# Reading the interface of a minibinder against a rubrerythrin-domain protein

The binder covered a broad, mostly helical surface of its target, a rubrerythrin diiron-binding domain-containing protein from Bacillota. Leucines and aromatic side chains made much of this surface hydrophobic, with glutamates, histidines and other polar groups set among them.

Target sequence: MQEIFLLEDLLDVLIDIEIMGQGHYKDLANQAEEETLTELFKALAKQEEAHEKLYKSLKEQYVNYTTSDVDEEYMAYLDALIKDNIDFMTQKKEVMSLEEAFDLAFRLEKDTILFLREAQRHLPKAEHDKIDGLVAQEQSHIVMLRQYRSQMI

Starting binder sequence: SSSEPKLAFAIFLLLKLLLAQQFFVAMALVKLIKARIEKDADDDDDDDEEVEKEIAQVPDFARDFAEDHLDFDDFIEEGLEKAIEEEEEEK

Structure prediction before any mutation:
């Protein structure tokens, strides 16, 4: 009973999220005030549809995959992070106050930067320049969020 | 070894969850910012030019965020493809 079921369980949840996300992005596209933003939301919905198919294919490929040399404690840590994130997403269906939304957005940007740096330590060096660029994007989001917060609160 | 592709999958999938969560919150925030700006314009004697400038910036934020979201997602997709390729080679 020491098979790696973390990947299969994670893929099941991601498939559900991708289906829900497709509907969400289509609704956002219908509500968007600008044509370019409508096109971006439609592109996001299309990407989620492709990801649904990818995750279903990966699930089929890994249904019988097993390994005994995975660090169980580190994988349990990742599993806990993933489940905590999923629980949070399912709980945040209601409209938040402005201050709560800023606080949450700041925390998510910081959490993403933290995990990008964690990922960088575990991924091939060839990925590191792209990770640096993604961190810079997240940092620019933090600056923008701070500017908006000071204007609104 | 055989554990690295599973670790890579887990890492990229967690990044995907974080990215999805970011987008959800950011779009909710855009709506809340617009509502606050519109409320303040109704209740305030402030400069209408400043209010129009603030309202005009909100769609730019949403667009920039959506474009960054797509770029980030491309990284995740590429990483998953590489992890799949490495897993197939180890079989």
């Amino acid at each position: 009973m020491q098979e790696i079921f973390l990947l299969e369980d994670l893929l099941d949840v991601l498939i559900d999220i991708e289906i829900m996300g497709q509907g969400h992005y289509k609704d956002l596209a219908n509500q968007a005030e600008e044509e370019t933003l409508t096109e971006l939301f439609k592109a996001l919905a299309k990407q989620e549809e492709a990801h649904e198919k990818l995750y279903k294919s990966l699930k089929e490929q890994y249904v019988n995959y097993t390994t005994s040399d995975v660090d169980e404690e580190y994988m349990a840590y990742l599993d806990a992070l993933i489940k905590d994130n999923i629980d949070f997403m399912t709980q945040k269906k209601e409209v938040m106050s402005l201050e709560e939304a800023f606080d949450l957005a700041f925390r998510l940007e910081k959490d993403t930067i933290l995990f990008l740096r964690e990922a960088q330590r575990h991924l091939p060096k060839a990925e590191h320049d792209k990770i640096d660029g993604l961190v810079a994007q997240e940092q620019s989001h933090i600056v923008m969020l701070r500017q908006y917060r000071s204007q609104m609160i | 070894s055989s554990s690295e592709p599973k670790l890579a999958f887990a890492i990229f999938l967690l990044l995907k969850l974080l990215l999805a969560q970011q987008f959800f919150v950011a779009m909710a925030l855009v709506k809340l910012i617009k509502a606050r700006i519109e409320k303040d314009a109704d209740d305030d004697d402030d400069d209408d030019e400043e209010v129009e400038k603030e309202i005009a910036q909100v769609p730019d934020f949403a667009r920039d965020f959506a474009e960054d979201h797509l770029d980030f997602d491309d990284f995740i997709e590429e990483g998953l493809e590489k992890a799949i390729e490495e897993e197939e080679e180890e079989k």

The 91-residue binder met this surface with two helices. The first ran across target residues including L14, F115 and F102, and the second lay against the target's L40, L134 and H141. All structures and outcomes here were model predictions, not experimental findings. Each variant was made from, and compared with, the working design, meaning the best design up to that point.

## 1. A8D+A10D+F24M+L29N

This variant ranked far worse than the starting design and could not be placed reliably on the target. Binder L29 had rested on target A101 and F102, while both alanines grazed hydrophobic side chains. Burying polar or charged groups there was probably costly, though no single replacement could be blamed.

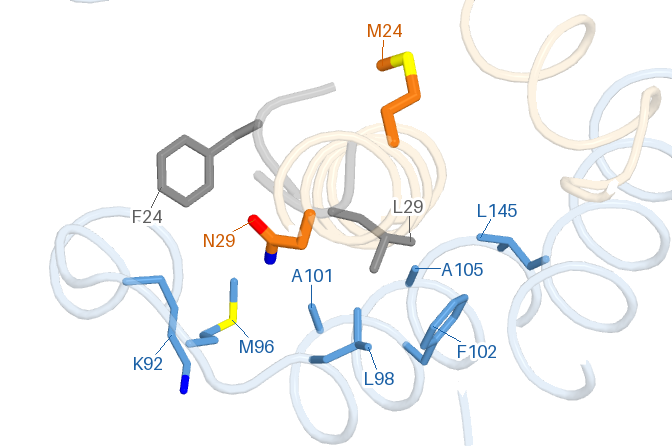
L29N and F24M overlaid on the earlier pose near target K92, A101 and F102, with old side chains gray, new ones orange and target residues blue. Only one of the repeated predictions is pictured each time, with dashes for its possible hydrogen bonds; the text counts only contacts that most of the models share.

## 2. I11Y+I37Y+L70Y+D71M

These replacements were predicted to be very harmful, and no dependable pose emerged. Binder I11 had fitted against target F115, A119 and L123, where tyrosine may have been too bulky. Methionine also could not reproduce binder D71's salt bridge to target K130.

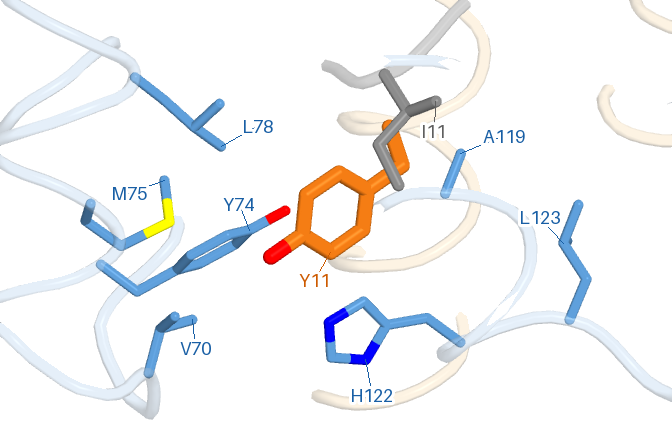
I11Y among target Y74, A119, H122 and L123.

## 3. A10Q+I11P+Q21L+F65M

The variant was predicted to bind far worse. Its pose shifted, and binder positions 10, 11 and 21 held no lasting contacts, although M65 still reached target H141. Proline may have distorted the first helix, and leucine could not supply the hydrogen bonds that binder Q21 had made to target N85.

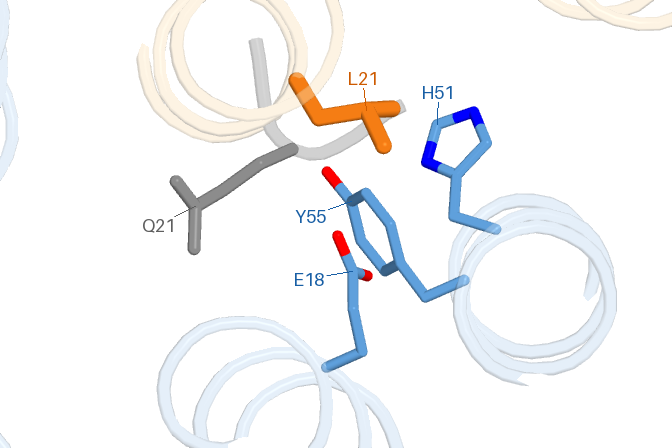
Q21L near target E18, H51 and Y55, with the old binder laid onto the new pose.

## 4. A28E

A28E was predicted to be harmless but brought no gain, so it was not kept. Glutamate reached from the first helix to pack against target M96, which alanine had only brushed. Contacts elsewhere came and went, perhaps offsetting one another.

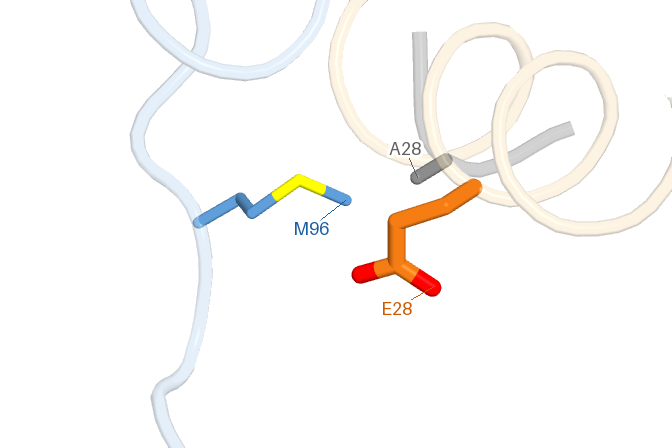
A28E beside target M96.

## 5. A10D+L18I+K34Y+F72W

This combination was computed to be strongly unfavorable and gave no trustworthy pose. Binder K34 had paired with target E33, and binder F72 had nestled against target T112, L116 and L134. Losing that charge pair, enlarging the ring or placing aspartate in hydrophobic surroundings could each have contributed.

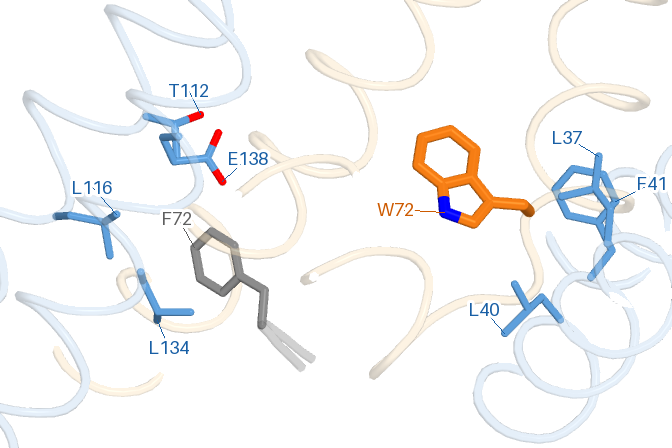
F72W overlaid on the earlier pose near target T112, L116, L134 and E138.

## 6. L80A

Shortening this second-helix leucine made the design rank worse. It had only skimmed target L54 and Y55, and alanine kept no stable contact. So light a touch hardly explained the result, though leucine may have helped shield the edge of the interface.

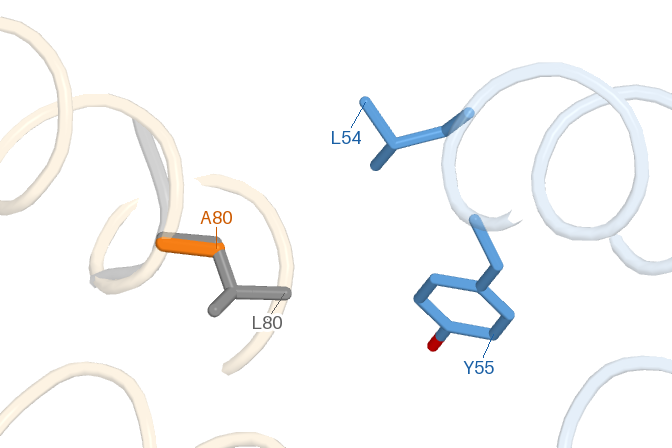
L80A beside target L54 and Y55.

## 7. S1A+K6F+L17A+A62L

The variant was predicted to bind worse. Binder F6 retained lysine's neighbors and added target L7. However, binder L17 had packed against target L10, L14 and N85, whereas alanine scarcely reached the surface. Position 62 also lost its contact with target L37, and these losses plausibly outweighed any gain.

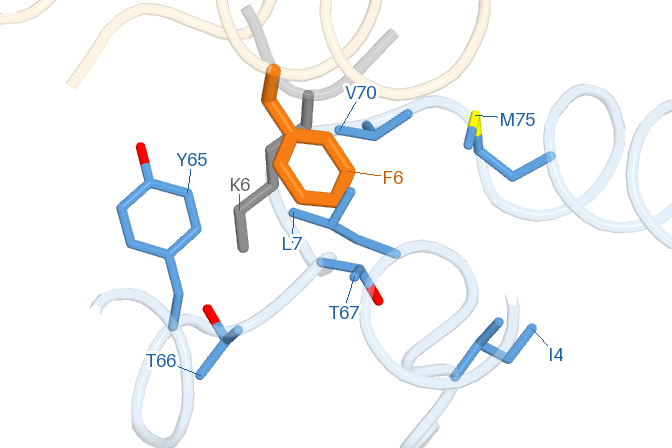
K6F among target L7, Y65, T67 and V70.

## 8. L17Q

On its own, L17Q ranked far worse. Glutamine still touched target L14 but exchanged the other contacts for target I17 and I82. Its amide therefore sat among hydrocarbons with no hydrogen bond to the target, probably giving up water without compensation. A side chain can make contacts and still be a poor chemical match.

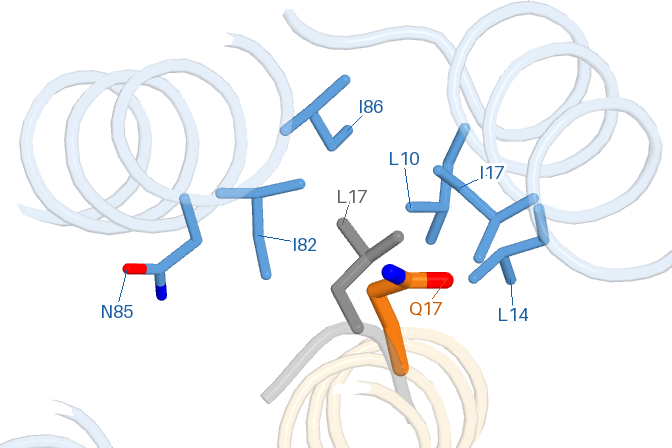
L17Q among target L10, L14, I17 and I82.

## 9. P59N

P59N ranked better and replaced the starting sequence as the working design. Proline had only grazed target E34, whereas asparagine packed against target L37, and neighboring binder V58 gained a contact with target Y148. Since proline lacks a backbone NH and restricts the chain, its removal may also have let the second helix settle more comfortably.

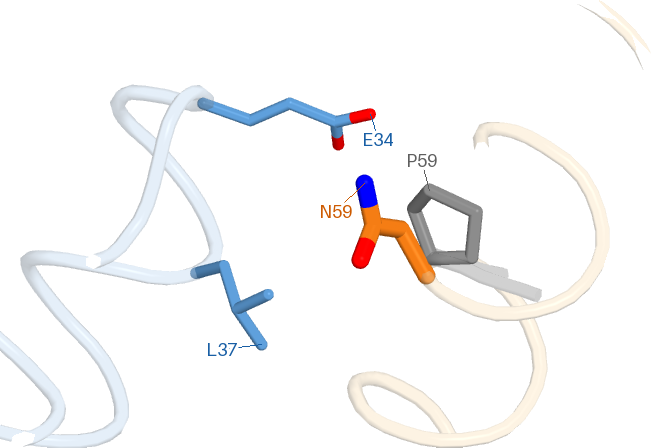
P59N beside target E34 and L37.

## 10. K6S+Q57E+R63K+L70E

Against the new working design, this set was computed to be unfavorable. Binder R63 had formed a salt bridge with target E34 and a hydrogen bond with target T36; lysine kept neither despite having the same charge. Position 70 lost its packing against target L40 and L44, and position 57 its backbone hydrogen bond to target Y148. Any of these losses could have mattered.

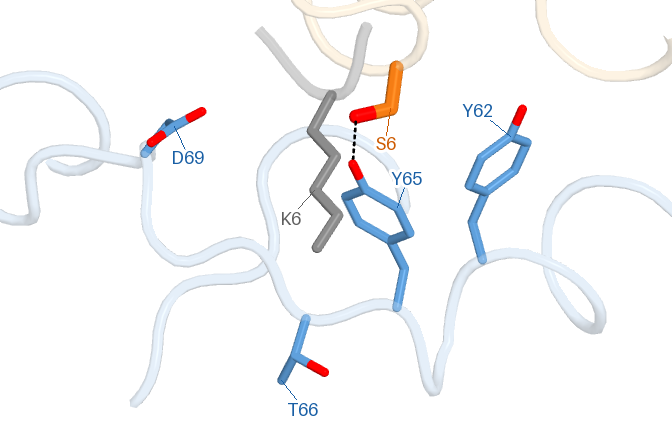
K6S near target Y62, Y65 and D69.

## 11. K16R+Q21R+Q57K+E81K

The variant ranked about level with the working design and was not adopted. Binder R16 preserved the salt bridges to target E18 and E48. Binder R21 kept a hydrogen bond to target N85 and added a salt bridge to target D111. Both sites apparently accommodated arginine, without a net benefit in this combination.

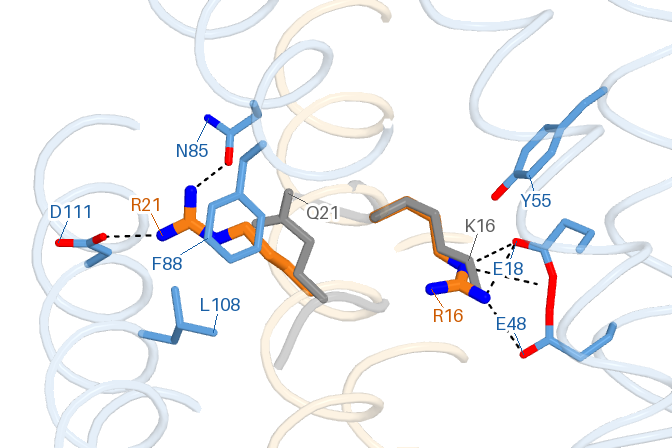
Q21R and K16R with target E18, E48, N85 and D111.

## 12. F24N+M27N+I33H+E67D

Together these were predicted to be very harmful. Binder F24 had covered target I17, G21 and H24, and binder M27 had met target L28 and F41. The smaller, polar asparagines lost nearly all of that packing. A new hydrogen bond from binder H33 to target Y148 was evidently not enough to compensate.

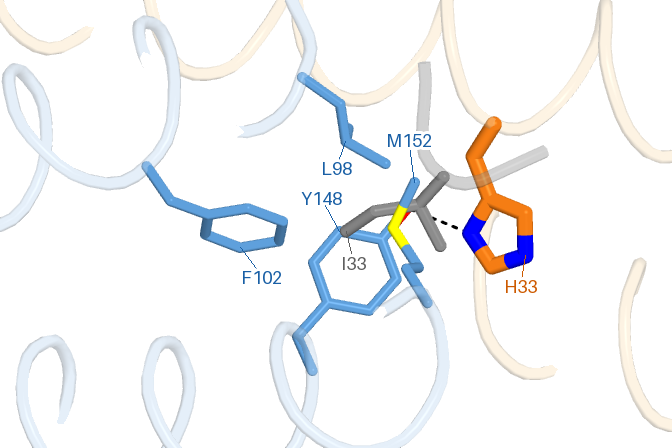
I33H among target L98, F102, Y148 and M152.

## 13. I11L+F12Y+L14I+E38R

This variant was predicted to bind better and became the working design, retaining P59N. Binder L11 kept isoleucine's contacts and added target H122, while binder Y12 stayed on target L123. Binder I14 traded target L81 for L78, and binder R38 formed a salt bridge with target E33, which the former glutamate could not do. Refined hydrophobic fit and complementary charge were both plausible reasons, but their effects were not separated.

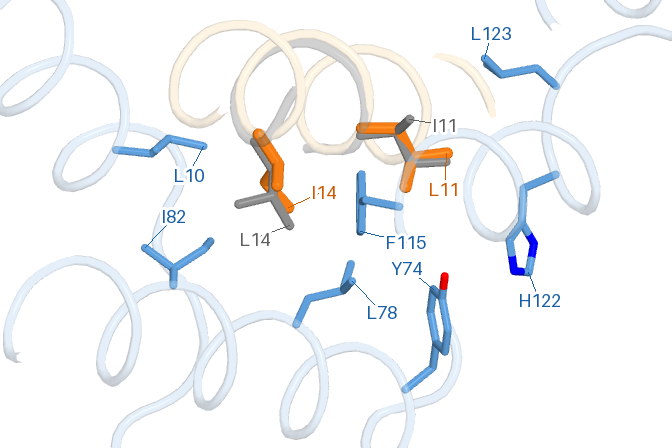
I11L and L14I among target L78, I82, F115, H122 and L123.

## 14. Q22K

Q22K was computed to be roughly neutral and was not carried forward. In the first helix, glutamine had hydrogen-bonded to target T112 and E138, whereas lysine formed salt bridges with target E109 and E138. The cost of taking a charge out of water may have canceled the added attraction.

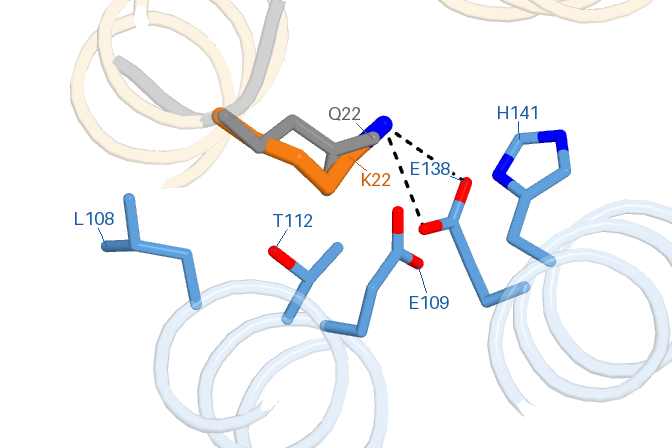
Q22K with target L108, E109, T112 and E138.

## 15. A10G+L17Y+F61Y+F65N

These replacements ranked far worse, leaving the binder's placement uncertain. Binder L17 had fitted against target L10 and L14, where tyrosine may have been too large. Glycine could have loosened the first helix, and the other changes altered rings that had rested on target H141, M144, L145 and Y148.

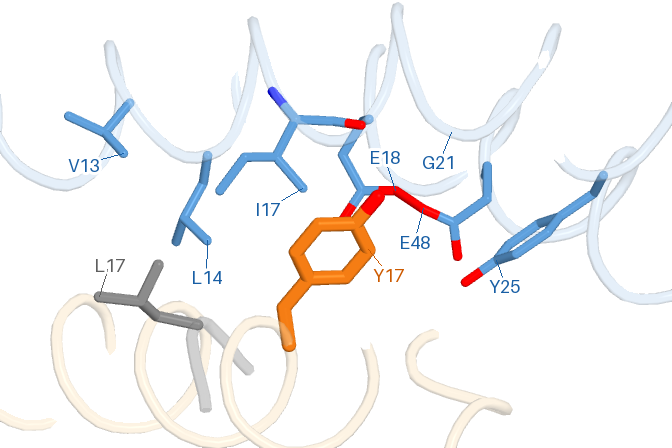
L17Y overlaid on the earlier pose near target L14, I17 and E18.

## 16. L15E

This single replacement was predicted to be severely harmful, and no reliable complex was found. Binder L15 had lain against target F115 and L116. Neither side chain can stabilize a carboxylate, so the position most likely needed to stay hydrophobic.

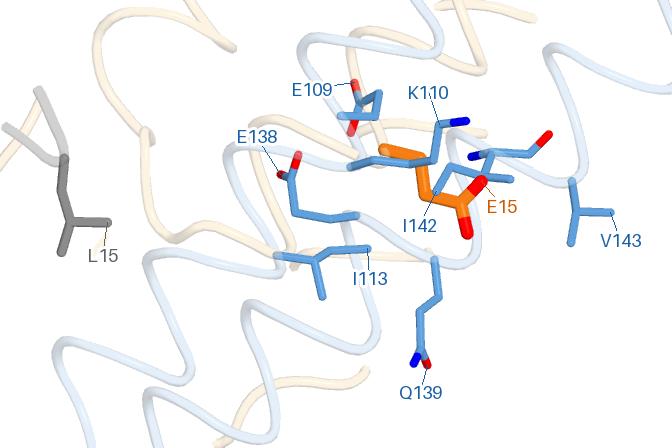
L15E overlaid on the earlier pose, with target E109, I113, E138 and I142.

## 17. A10V+Q22I+F65Y+F72W

The variant was predicted to bind far worse and lacked a credible pose. Isoleucine could not make binder Q22's hydrogen bonds to target T112 and E138. The other replacements all added bulk, possibly crowding target F5, H141 and the patch around L116. As in variant 5, the effect of F72W was not isolated.

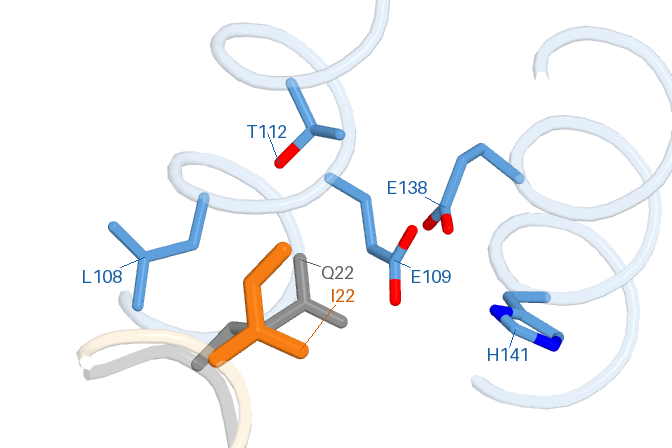
Q22I with target L108, E109, T112 and E138.

## 18. Y12I+K34F+L70A+K82I

This set was computed to be strongly unfavorable. Replacing the binder's lysines removed salt bridges to target E33 and E127, while the smaller side chains at positions 12 and 70 loosened or lost packing against target L123 and L44. These losses probably outweighed binder F34's new contact with target L37.

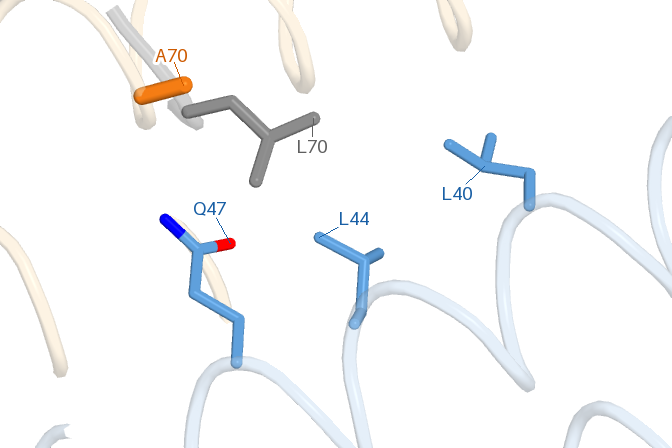
L70A near target L40, L44 and Q47.

## What this target wants from a binder

The best design was variant 13, carrying I11L+F12Y+L14I+E38R+P59N. It ranked far better than the start, and its interface was predicted with confidence.

Final binder sequence: SSSEPKLAFALYLILKLLLAQQFFVAMALVKLIKARIRKDADDDDDDDEEVEKEIAQVNDFARDFAEDHLDFDDFIEEGLEKAIEEEEEEK

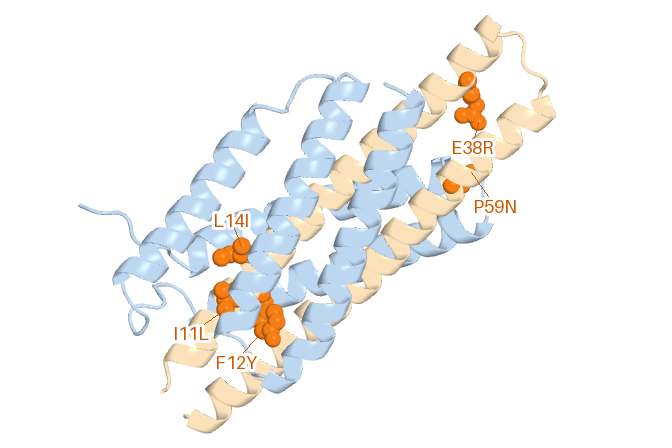
The whole final complex, with the target pale blue, the binder pale orange and side chains that differ from the start as orange spheres.

The predictions favored a hydrophobic first helix, with medium-sized aliphatic side chains at binder positions 11, 14, 15 and 17. Evidence was clearest for L15 and L17, where a single charged or polar replacement was very harmful. Grouped replacements suggested, less firmly, keeping alanine at 10 and hydrophobic side chains at 24, 27, 29 and 33. In the second helix, the predictions preferred asparagine to proline at 59 and leucine to alanine at 80. Binder F61, F65, L70 and F72 also seemed worth keeping, although none was changed alone.

At polar sites, the predictions favored matching partners: a positive charge at binder 16 for target E18 and E48, and hydrogen-bond donors at 21 and 22 for target N85 and E138. The best design also paired binder K34, R38 and R63 with the target's E33 and E34, and binder K82 with target E127.

The changes to avoid were polar groups on the hydrophobic face and, more tentatively, oversized side chains, proline or glycine in the first helix, and the removal of established charge pairs. An added contact or salt bridge did not by itself ensure better predicted binding.